Biochemist: The target is the ribonuclease VapC from Emticicia: MVLLDTNVIIGYIRKDVSCPPERFISIITVGELKAFSIKSKWGAEKRLRLNKYLQTLQVLDIDEKISDIYAEIDAFSQGLHPEKKLTISSRNMGKNDLWIAATAYFFDIPLQTTDNDFDHLTEFGLKLDKASL

The starting nanobody, numbered sequentially rather than by an antibody scheme, is: QVQLVESGGGLVQPGGSLRLSCAASRSIDDDTNVGWYRQAPGKERESVASHVASGITLYADSVKGRFTISRDNAKNTVYLQMNSLKPEDTAVYYCTTRGLLSKDRSWGQGTQVTVSS

Where does it sit?

Structural biologist: On a largely helical surface, where the target's aromatic Tyr105, Phe106 and Phe107 lie near its Lys65, Asp68 and Ile69. However plausible they look, all the structures and binding effects here are computed, not measured.

Biochemist: Does binding get better or worse with Leu58Pro?

Structural biologist: Far worse, the prediction says. In CDR2, Leu58 rests against the target's Met1, Phe24 and Phe107, and the mutant has no reliable docked arrangement. Proline probably covers that hydrophobic patch poorly and may distort the backbone.

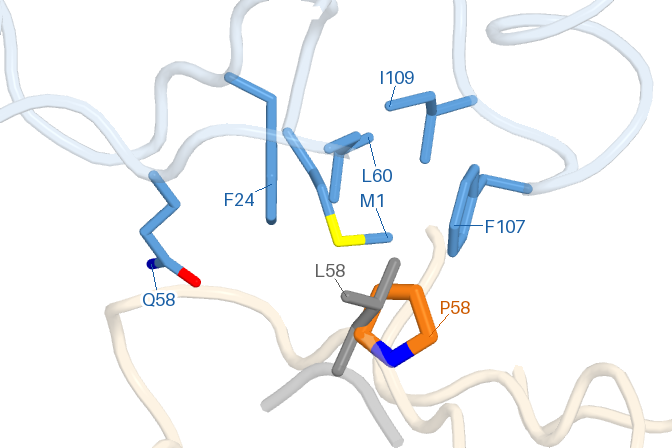
Leu58Pro near target Met1, Phe24 and Phe107, with the old side chain gray, the new one orange and target residues blue. These views use one predicted model apiece and draw its polar contacts as dashes; some don't hold up in repeat predictions, and the text doesn't count them.

Biochemist: What does Ser102Asp do to the interaction?

Structural biologist: Nothing notable is predicted. This CDR3 residue keeps its backbone hydrogen bond to the target's Tyr105, which apparently doesn't depend on the side chain.

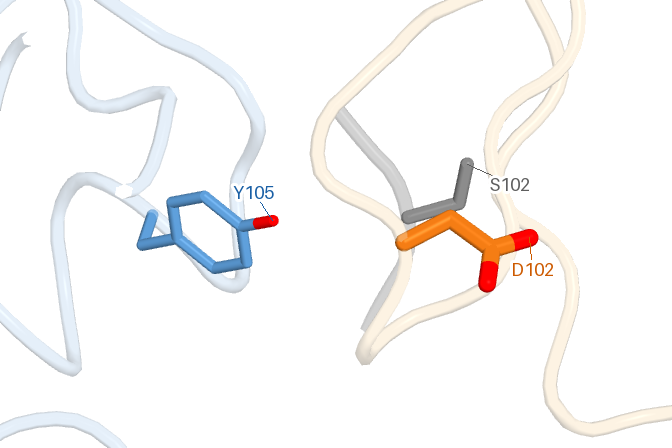
Ser102Asp beside target Tyr105.

Biochemist: Is Ala53Pro predicted to strengthen or weaken binding?

Structural biologist: Neither. This CDR2 position still touches the target's Phe106, and trades a backbone hydrogen bond to Lys65 for packing against it, perhaps an even exchange.

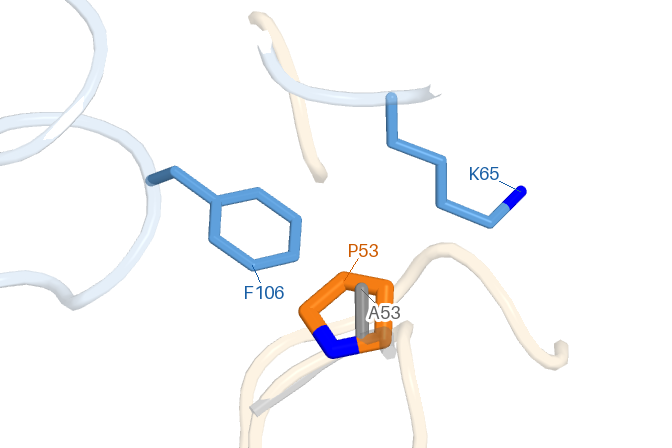
Ala53Pro with target Lys65 and Phe106.

Biochemist: Would Arg98Gly be a step backward?

Structural biologist: Yes, a large one in the predictions. Arg98 in CDR3 lies against the target's Tyr105, hydrogen-bonds to it and forms a salt bridge with Asp108. Glycine has no side chain for that work and may loosen the loop; the mutant cannot be placed with confidence.

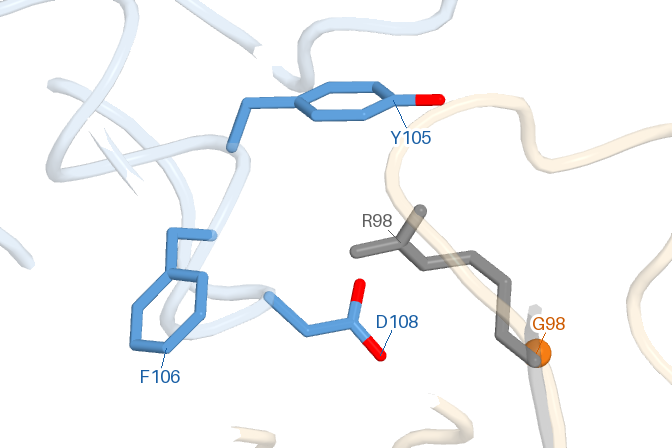
Arg98Gly laid onto the earlier design's pose, with target Tyr105, Phe106 and Asp108.

Biochemist: How does Ser54Asn compare in affinity with the incumbent, still our starting design?

Structural biologist: It is predicted to outperform it, and becomes the incumbent. This CDR2 position stays against the target's Phe106, while the longer amide reaches Asp63 for a hydrogen bond. That plausibly outweighs losses in CDR3, where Leu100 and Leu101 leave the target's Ile69 and Ser102 loses its bond to Tyr105.

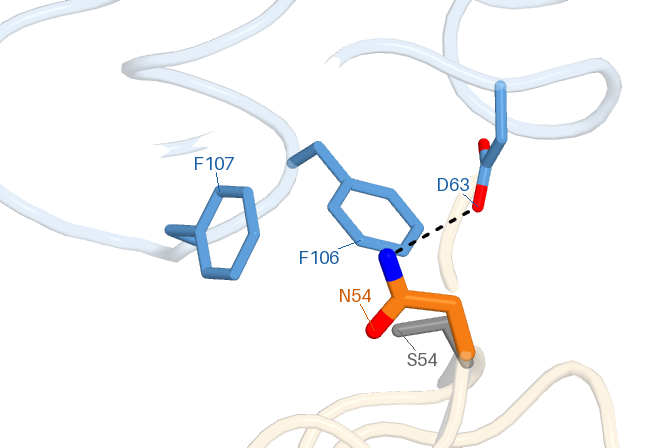
Ser54Asn with target Asp63, Phe106 and Phe107.

Biochemist: Is Leu100Trp worth synthesizing for tighter binding?

Structural biologist: Probably not; computed binding looks unchanged. Leu100 in CDR3 touches the target's Lys65 and Phe106, and tryptophan adds Asp68 and Ile69. Its loop neighbours regain contact with Ile69 and Tyr105, but the binder's Asp30 and Ala53 lose backbone hydrogen bonds to Lys65, so gains and losses may cancel.

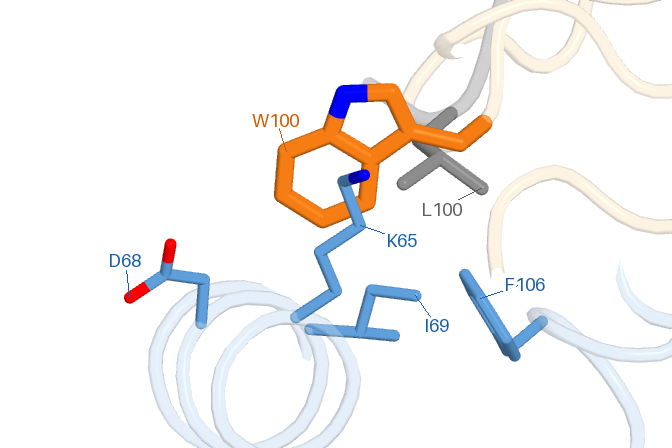
Leu100Trp among target Lys65, Asp68, Ile69 and Phe106.

Biochemist: Is binding better or worse with Tyr59Thr?

Structural biologist: Most likely neither, by the model. Either side chain at this CDR2 position only grazes the target's Met1. The binder's Leu101 regains Ile69, without evident benefit.

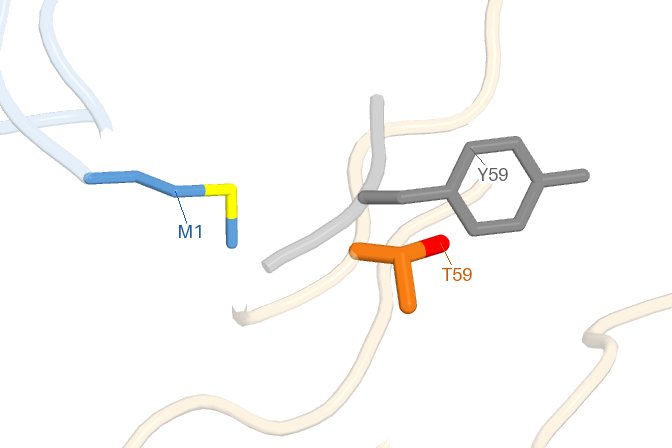
Tyr59Thr near target Met1.

Biochemist: What does Leu58His do to the interaction?

Structural biologist: It is predicted to loosen it severely. Leucine's fit against the target's Met1, Phe24 and Phe107 gives way to no dependable complex. Histidine is flat and polar, so together with proline it suggests this patch favors a flexible, greasy side chain.

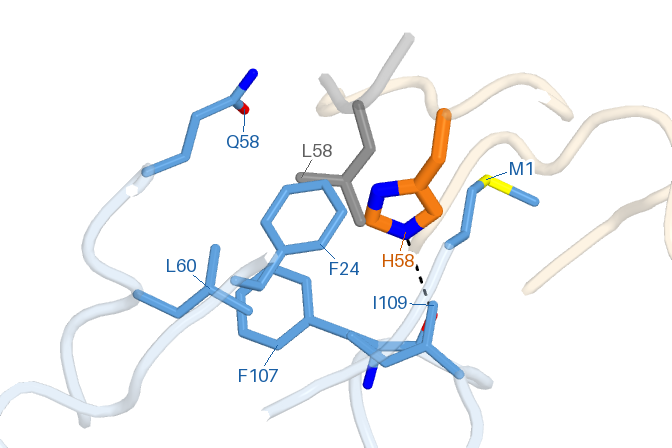
Leu58His near target Met1, Phe24 and Phe107.

Biochemist: Should Leu100Tyr strengthen or weaken binding?

Structural biologist: It is predicted to strengthen it, and joins Asn54 in the incumbent. Tyrosine keeps the target's Lys65 and Phe106, adds Ile69 and hydrogen-bonds to Asp68. The binder's Leu101 also settles against Asp68 and Ile69, and Ser102 recovers its bond to Tyr105. Tryptophan made no hydrogen bond to Asp68 and cost bonds to Lys65, which may explain the difference.

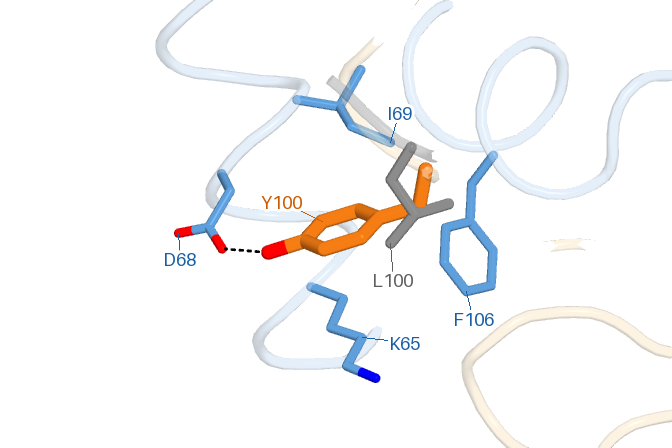
Leu100Tyr among target Lys65, Asp68, Ile69 and Phe106.

Biochemist: Would Tyr100Gln be a step backward?

Structural biologist: Yes, modelled binding worsens sharply. Glutamine retains only the target's Phe106, giving up Lys65, Ile69 and the bond to Asp68. The binder's Leu101 shifts from Asp68 to Glu72, and Asp30 loses its bond to Lys65. Polarity without hydrophobic bulk seems inadequate here.

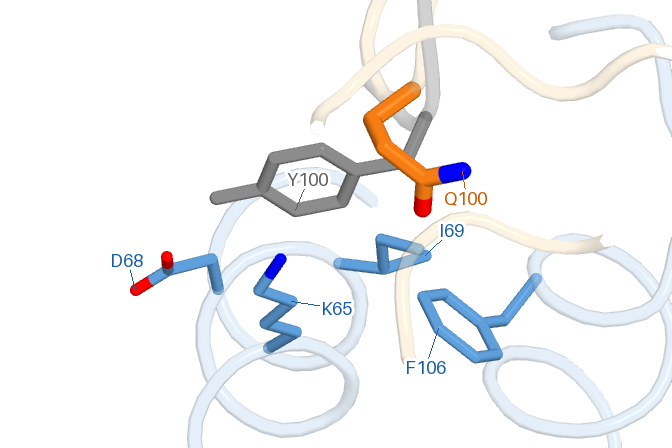
Tyr100Gln with target Lys65, Asp68, Ile69 and Phe106.

Biochemist: How does Asp30Glu compare with the incumbent?

Structural biologist: It matches it closely in predicted affinity. This CDR1 replacement preserves both the negative charge and the backbone hydrogen bond to the target's Lys65.

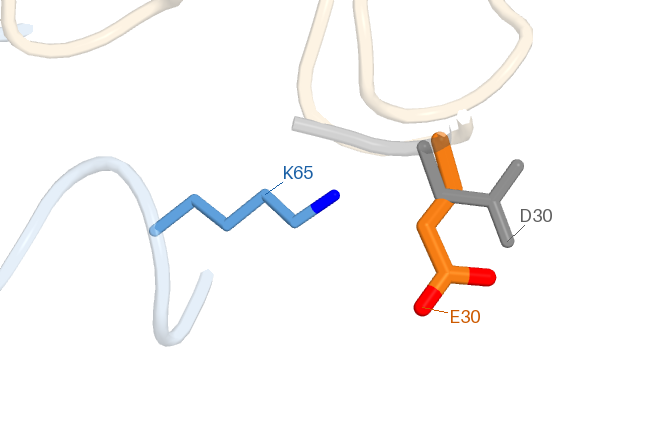
Asp30Glu beside target Lys65.

Biochemist: With Tyr100 now in place, is Tyr59Thr worth making?

Structural biologist: Probably not; predicted binding again holds steady. Both residues merely brush the target's Met1, so the ring seems dispensable.

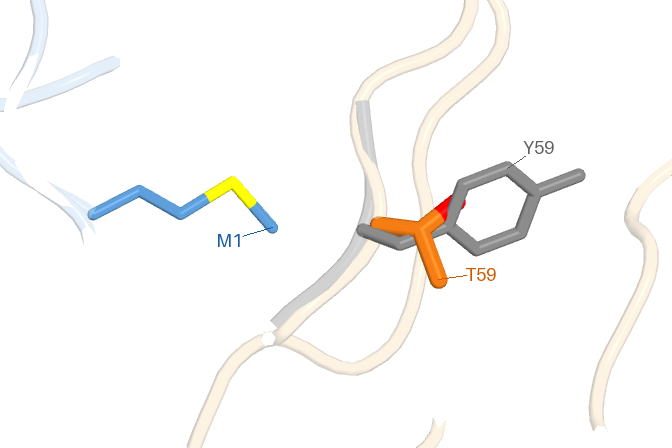
Tyr59Thr near target Met1.

Biochemist: Does binding get better or worse with Val52Phe?

Structural biologist: Better, the model expects, so it is carried forward. This CDR2 position meets the target's Phe106 and Phe107 both before and after, and a larger aromatic side chain may cover them more fully. Elsewhere, the binder's Arg98 loses its salt bridge to Asp108, while Arg105 escapes a like-charge approach to the target's Lys127. The contacts alone don't settle the cause.

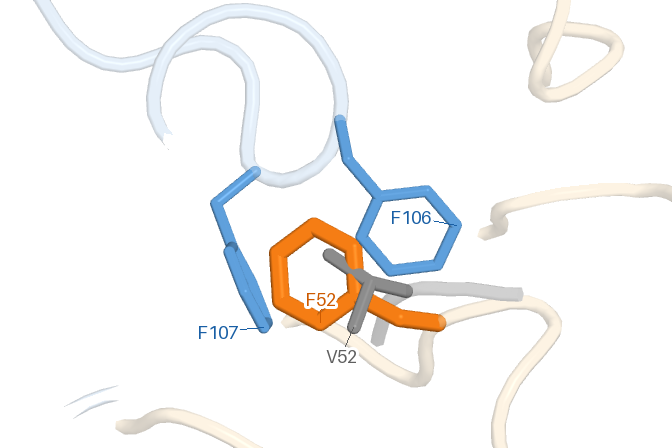
Val52Phe with target Phe106 and Phe107.

Biochemist: What does Asn54Ser do to the interaction?

Structural biologist: It loosens it, in the prediction. Going back to serine keeps the target's Phe106 but removes the hydrogen bond to Asp63, supporting the idea that this bond is asparagine's advantage.

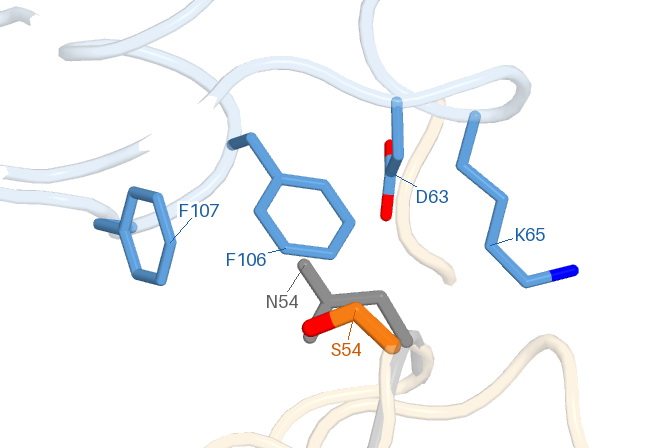
Asn54Ser with target Asp63, Lys65, Phe106 and Phe107.

Biochemist: Is Ser102Val predicted to strengthen or weaken binding?

Structural biologist: Neither. The backbone hydrogen bond to the target's Tyr105 survives with valine, as it did with aspartate.

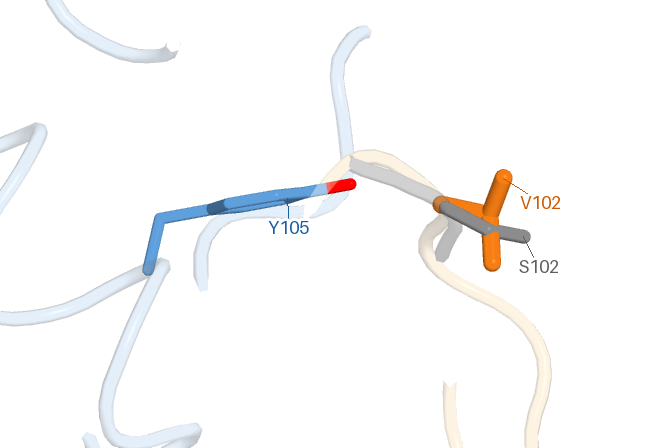
Ser102Val beside target Tyr105.

Biochemist: Which design comes out on top?

Structural biologist: Val52Phe+Ser54Asn+Leu100Tyr, which has a confidently modelled interface and is predicted to bind far better than the start: QVQLVESGGGLVQPGGSLRLSCAASRSIDDDTNVGWYRQAPGKERESVASHFANGITLYADSVKGRFTISRDNAKNTVYLQMNSLKPEDTAVYYCTTRGYLSKDRSWGQGTQVTVSS

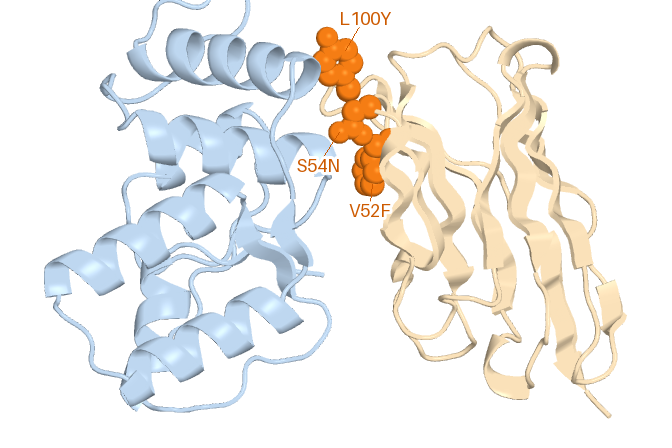
The whole final complex, with the target pale blue, the binder pale orange and side chains that differ from the start as orange spheres.

Biochemist: So what does this target want from a binder?

Structural biologist: The predictions favor hydrophobic cover for its aromatic patch, with hydrogen bonds to the nearby aspartates. That means phenylalanine at binder position 52 against Phe106 and Phe107, asparagine at 54 reaching Asp63, and tyrosine at 100 spanning Lys65, Ile69 and Phe106 while bonding to Asp68.

They also favor keeping the binder's Leu58, which ends up against Phe24, and Arg98, which ends up bonding to the backbone of Tyr105 and Phe106. Binder positions 30, 53, 59 and 102 tolerate the replacements tried but gain nothing. The things to avoid are proline or histidine at 58, glycine at 98, glutamine at 100 and a return to serine at 54.